The nanobody covered a surface of its target, a MazF family transcriptional regulator from Pseudonocardiales, formed by a loop running into a short strand and by one face of the C-terminal helix. All structures and outcomes described here were computed, and none rests on a binding measurement.

Target sequence: MRRGEVWRYRSVIEREGRSPLRLILSADSLIASSSVPTVYGAHFADTDPQSLVAVRVGEFGWANLVEIDRPLRSRLIERVGEATTVEMEQIDNALRATFEL

Starting nanobody: QVQLVESGGGSVQAGGSLRLSCAASGNTSSIVAMGWFRQGPGKEREGVASIALGYGLAYYTDSVKGRFTISQDNAKNTIYLQMNSLKPEDTAMYFCAGNTDLVRVWRNPGEWDYWGRGTQVTVSS

A model of the two together, with the target as the first chain:
């Protein structure tokens, strides 16, 4: 698991119409830490939110940077892909905008 | 008390280029996004491009991708629209808009807080 990868999340409660995907946002050093059981992930939208903090990532949909959660690693069950370098540059800028950094 | 002033409109032949500018003045500290809309004859106002100020996040409607570029100056009070490979269907009144929100639907004119008076762009075949 690395920053910028797209993983399938298994929720405790099924939600209709919600993408099960997460874009991994945690730094690689935090992902590698055995003492941290969670990572930060952004939710995907299946339709374009047309927000300035939602970023298209390949065919996975739109990573929505106002919808960040902290999934347990054990619930991230399958790597389905990764964002490109250009897409991650846009994600980083959307994160900075979302947190006013 | 925000004022948006567009400039750089005019007439060009198809395939030509124009650069639009929009200067924001007054009480601009709450403006977090700026953008360009256009309205052709008998058409509704449509979103063209937008930018999150200070972060370089730029968004485009599909019909202008690869031809138009939105940018801002270092002071964040002025945005530009570089329009290349212009087509007759790009003929419209172009409006600058300002927004206090990054999450609203950027293509929807009703979601924007401040408006300029517009500048005419005419592209002849």

Residues were numbered sequentially along each chain, not by an antibody scheme. In the starting model, the binder's CDR2 met the target helix at Q90, N93, A94, R96 and A97 and also reached target L52 and A54. CDR3 lay mainly along the target loop, at D48, Q50, L52 and V53. Each candidate was made from, and compared with, the working design, meaning the best design up to that point.

The first candidate carried L57Y+Y59W in CDR2. Binder L57 had rested against target Q90, N93 and A94, while Y59 had touched L52 and hydrogen-bonded to the backbone of L52 and A54. The candidate was a far poorer predicted binder and could not be placed reliably on the target. The larger rings may have crowded the interface, although their effects could not be separated.

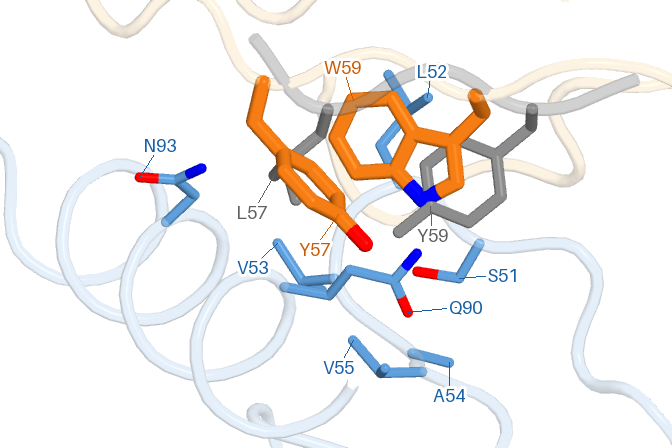
L57Y+Y59W near target L52, A54, Q90 and N93, with old side chains in gray, new ones in orange and target residues in blue. Dashes in these pictures mark polar contacts in a single prediction; the text follows the consensus of the predictions, so the two can differ.

L57I changed only the branching of the leucine that lay against target Q90, N93 and A94. It underperformed in silico, and its binding geometry was uncertain. Because size and hydrophobicity were preserved, side-chain shape probably mattered against this helix.

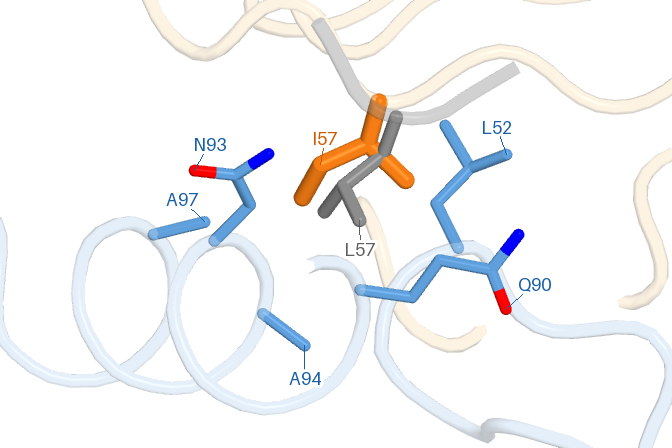
L57I beside target Q90, N93 and A94.

Y55F removed the hydroxyl from a CDR2 tyrosine that leaned on target R96 and A97 and bonded through its backbone to N93. The mutation was expected to reduce affinity greatly. No dependable complex emerged, and the starting contacts did not explain the loss, since phenylalanine retains both the ring and the backbone.

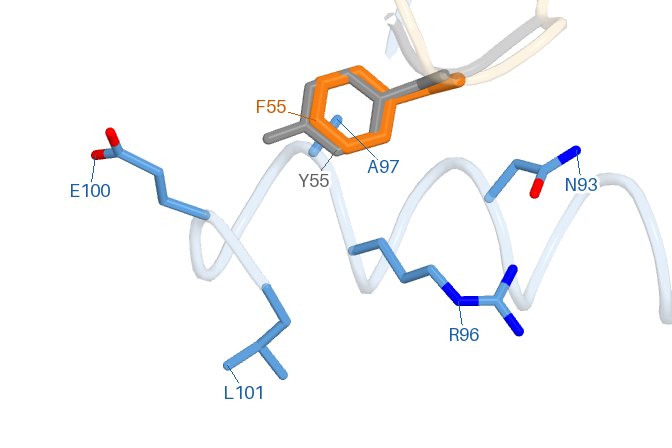
Y55F with target N93, R96 and A97.

I51V+Y55L exchanged the same tyrosine for leucine and shortened binder I51, which had only grazed target L52. This pair underperformed by a wide margin in silico, leaving no trustworthy arrangement to inspect. Loss of the tyrosine was a plausible cause, but I51V was not tested alone.

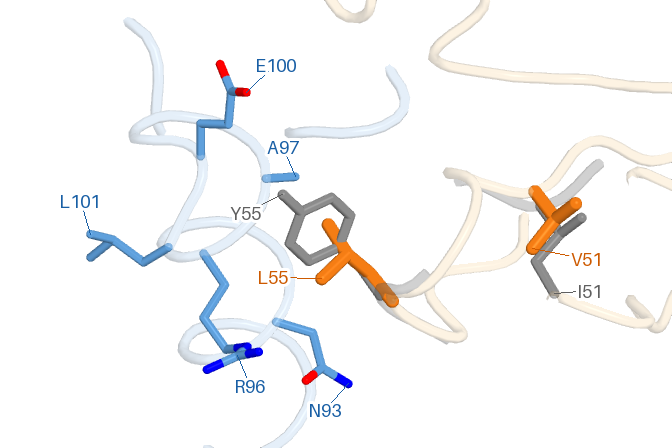
I51V+Y55L, shown with target N93, R96 and A97.

In CDR3, L102T replaced a leucine that nestled against target L52, V53 and A97 and shared a backbone-to-backbone hydrogen bond with L52. The change was expected to hurt severely. Its contacts could not be assigned, but a short, polar threonine would probably cover this hydrophobic patch poorly.

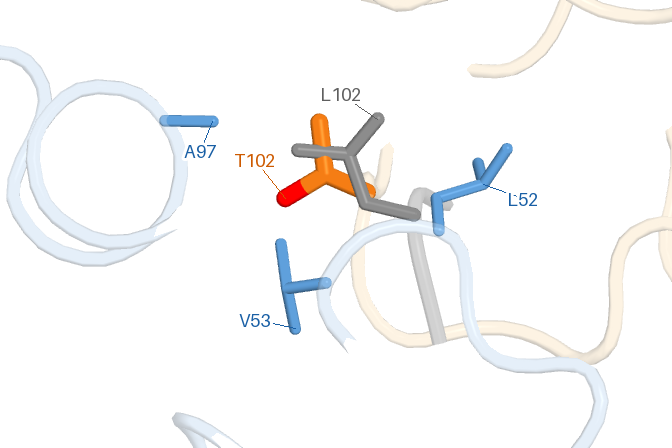
L102T among target L52, V53 and A97.

L57I+Y59F combined the earlier isoleucine at the target helix with removal of the Y59 hydroxyl, the group that bonded to the backbone of target L52 and A54. The result was a much poorer predicted binder with no well-defined placement. Its deficit exceeded that of L57I alone, suggesting that the hydroxyl contributed to the interface.

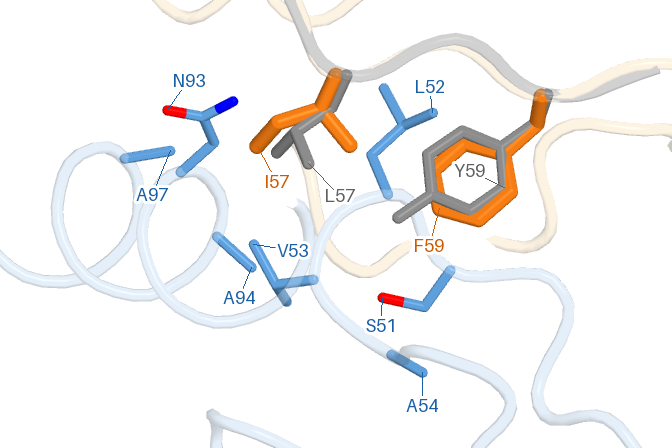
L57I+Y59F near target L52, A54, N93 and A94.

V105K+R107G shifted a positive charge along CDR3. Both original residues had contacted target Q50, and R107 had formed a salt bridge with D48. Predicted binding was essentially unchanged, and the pair was not carried forward. K105 kept the contact with Q50, whereas G107 hardly reached it and lost the salt bridge. Either both mutations mattered little or their effects cancelled.

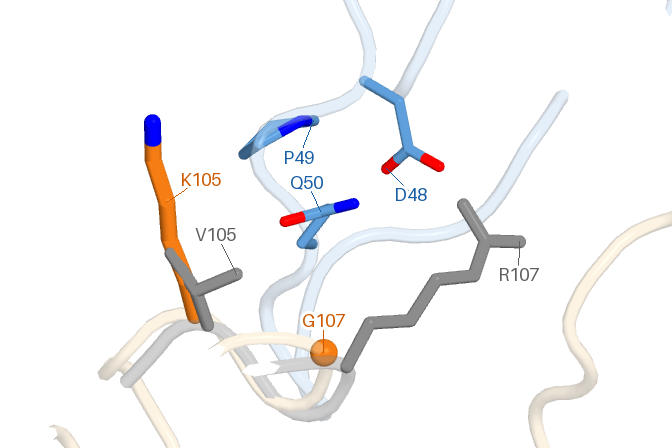
V105K+R107G beside target D48, P49 and Q50.

V103T introduced a hydroxyl at a CDR3 position that had only brushed target S51, V53 and V66. It performed about as well as the working design in silico and was not retained. T103 settled against V66, but binder L102 lost contact with target A97, so a gain may have been offset by a loss.

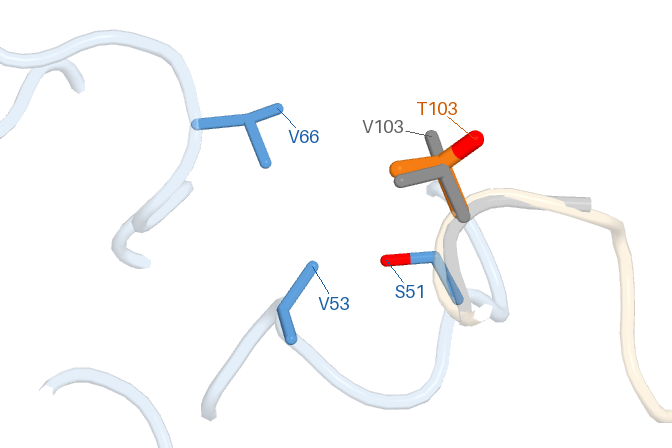
V103T with target S51, V53 and V66.

L57F put an aromatic ring in place of the leucine facing target Q90, N93 and A94. It was expected to reduce affinity sharply, and no credible binding mode was found. As with isoleucine, hydrophobicity alone appeared insufficient, perhaps because the rigid ring fitted the helix surface badly.

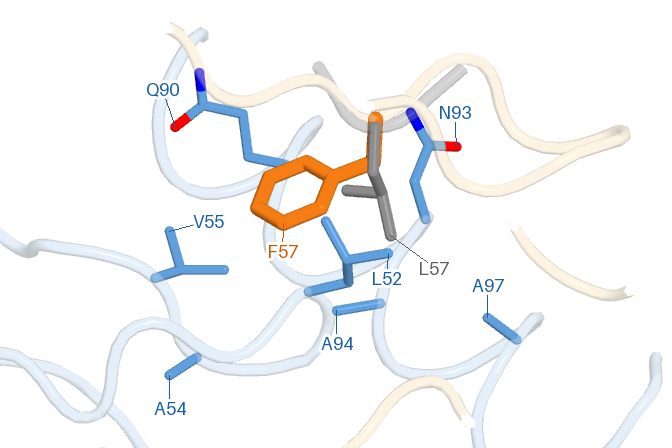
L57F near target L52, Q90, N93 and A94.

V103L+R104K altered neighboring CDR3 residues with marginal contacts, V103 to target S51, V53 and V66, and R104 to Q50 and S51. The candidate was a poorer predicted binder. L103 engaged V66, K104 remained peripheral, and binder L102 again lost target A97. Much the same exchange had been neutral with V103T, so these contacts did not account for the decline.

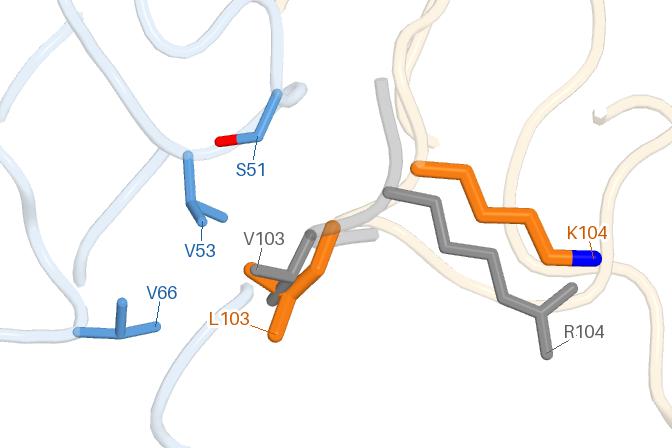
V103L+R104K with target S51, V53 and V66.

L102I substituted an isomer for the leucine seated on target L52, V53 and A97. This was expected to hurt, and the complex could not be modelled with confidence. The penalty was smaller than for threonine, consistent with a site that preferred a hydrophobic side chain and, more narrowly, the shape of leucine.

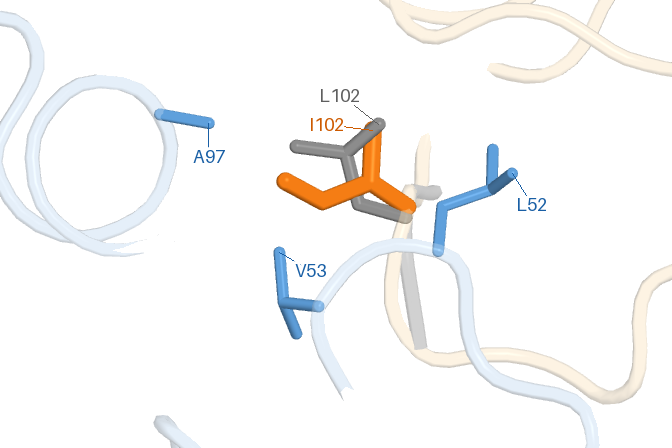
L102I among target L52, V53 and A97.

G56N+V103N placed an asparagine in both CDR2 and CDR3. Binder G56 had made no persistent contact, and V103 had skimmed target S51, V53 and V66. The candidate outperformed the starting nanobody in silico and became the working design. The N56 backbone hydrogen-bonded to target N93, while N103 bonded to S51 and lay against V66. The added polar contacts probably helped, but neither mutation could be credited individually.

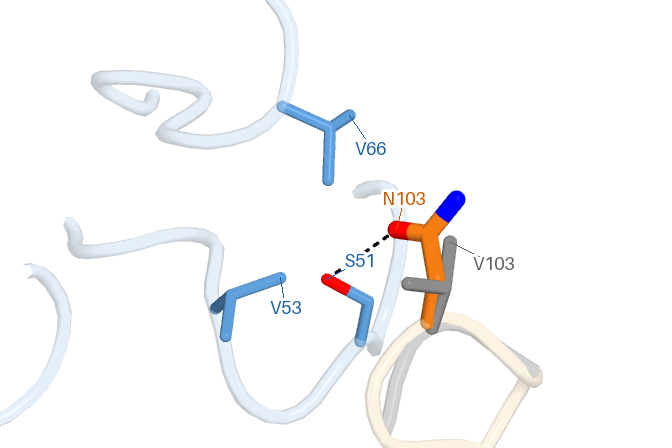
The V103N mutation beside target S51, V53 and V66.

On this background, L57M gave a longer, unbranched side chain to the position that now rested on target N93 and A94. It was expected to reduce affinity. Methionine preserved those contacts, but the backbones of binder Y55 and N56 no longer bonded to N93, suggesting that leucine helped to position the adjoining stretch of CDR2.

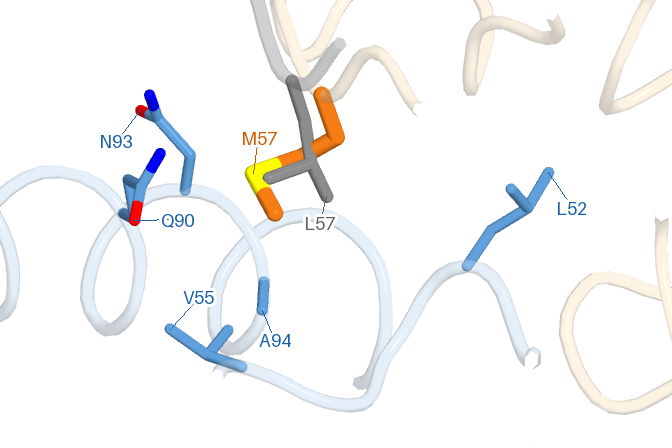
L57M near target Q90, N93 and A94.

Y55I+N103L replaced the tyrosine at target N93, R96 and A97, together with the asparagine that bonded to S51 and touched V66. The candidate underperformed heavily in silico and gave no reliable structure. A leucine side chain cannot hydrogen-bond to S51, and earlier Y55 replacements had fared badly, so both mutations may have contributed.

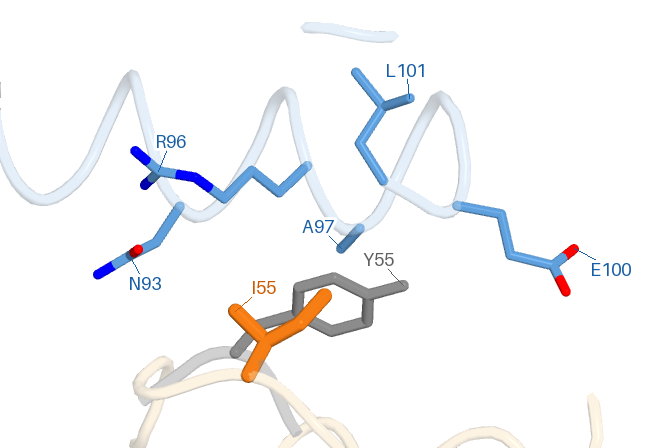
The Y55I mutation with target N93, R96 and A97.

L57T set a smaller, polar residue where leucine had met target N93 and A94. It produced a far poorer predicted binder. T57 made only glancing contact with L52, N93 and A94. Binder Y55 also lost its hydrogen bond to N93, Y59 its bond to the L52 backbone, and W106 its contact with L52. A poor fit at position 57 thus seemed to loosen the hold on both helix and loop.

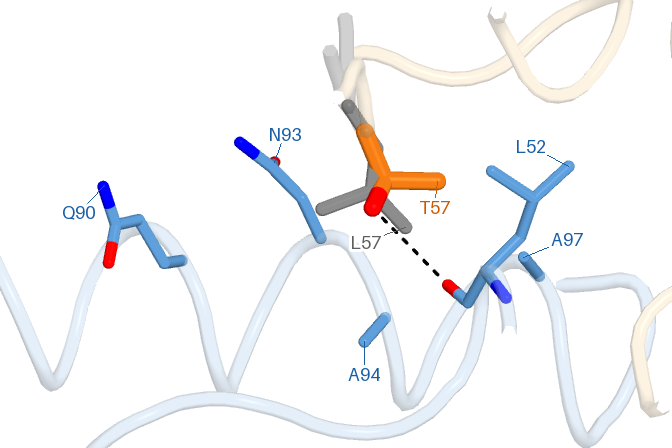
L57T near target L52, N93 and A94.

Y55D introduced a short acidic side chain in place of the tyrosine that lay on target R96 and A97 and bonded to N93. It was expected to hurt greatly, and its placement was unresolved. Any attraction to R96 apparently failed to make up for the missing tyrosine.

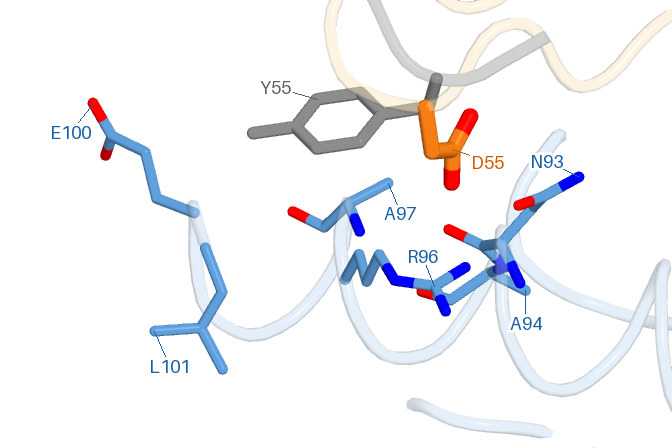
Y55D laid onto the working design's pose, with target N93, R96, A97 and E100.

S50A removed the hydroxyl from a binder CDR2 serine at the fringe of target L52. The candidate was a better predicted binder and was adopted as the working design. A50 touched L52 just as lightly, so the contacts offered no explanation. Alanine may have suited the nonpolar neighbor better or steadied the base of CDR2.

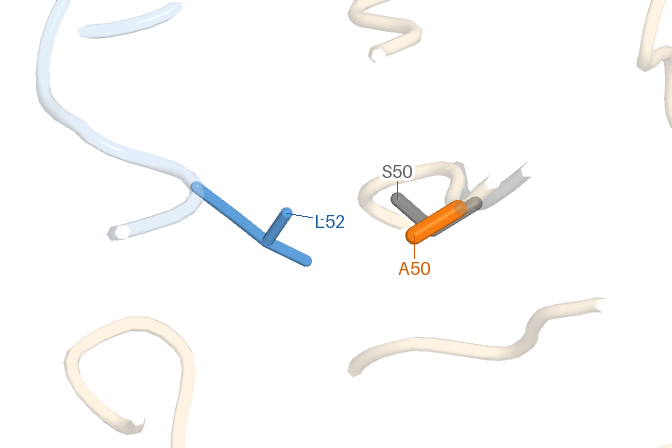
S50A beside target L52.

V105K, this time with R107 intact, replaced the CDR3 valine that rested on target Q50. It was expected to enhance affinity and was kept. K105 still lay against Q50, and new hydrogen bonds ran from the backbone of binder A58 to target Q90 and from that of R107 to Q50. Lysine formed no salt bridge, so its benefit may have been indirect. In V105K+R107G, the loss of arginine might have masked such a gain, although the background also differed.

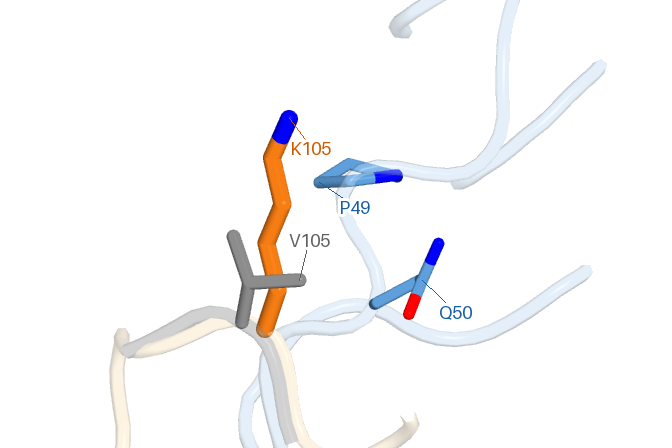
V105K beside target P49 and Q50.

The best design overall carried S50A+G56N+V103N+V105K. It was a far better predicted binder than the starting nanobody, and its interface was modelled with moderate confidence.

Final nanobody: QVQLVESGGGSVQAGGSLRLSCAASGNTSSIVAMGWFRQGPGKEREGVAAIALGYNLAYYTDSVKGRFTISQDNAKNTIYLQMNSLKPEDTAMYFCAGNTDLNRKWRNPGEWDYWGRGTQVTVSS

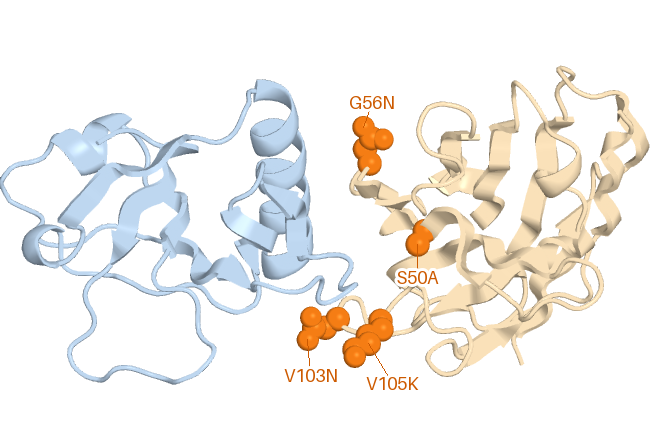
The final complex, with the target in pale blue, the binder in pale orange and the side chains changed by S50A+G56N+V103N+V105K as orange spheres.

Against the target helix, the predictions favored tyrosine at binder position 55, lying on R96 and A97, and leucine at 57, fitted to Q90, N93 and A94. Backbone hydrogen bonds from binder positions 55, 56 and 58 accompanied this packing. Around target L52, they favored leucine at 102 to cover L52, V53 and A97, and tyrosine at 59 to bond to the target backbone, although Y59 was only ever mutated together with L57.

Along the target loop, the preferred design kept W106, which contacted Q50 and L52 and was never varied, and R107, whose positive charge paired with D48. Predicted gains came from the margins of this core: a small alanine at 50, a lysine at 105, and hydrogen-bonding asparagines at 56 and 103, which were supported only as a pair. The predictions argued against replacing Y55, even with phenylalanine; against aromatic, β-branched or methionine side chains at 57; and against β-branched residues at 102, especially polar threonine. Overall, they favored preserving the exact shapes of the central tyrosines and leucines while adjusting the lightly engaged positions around them.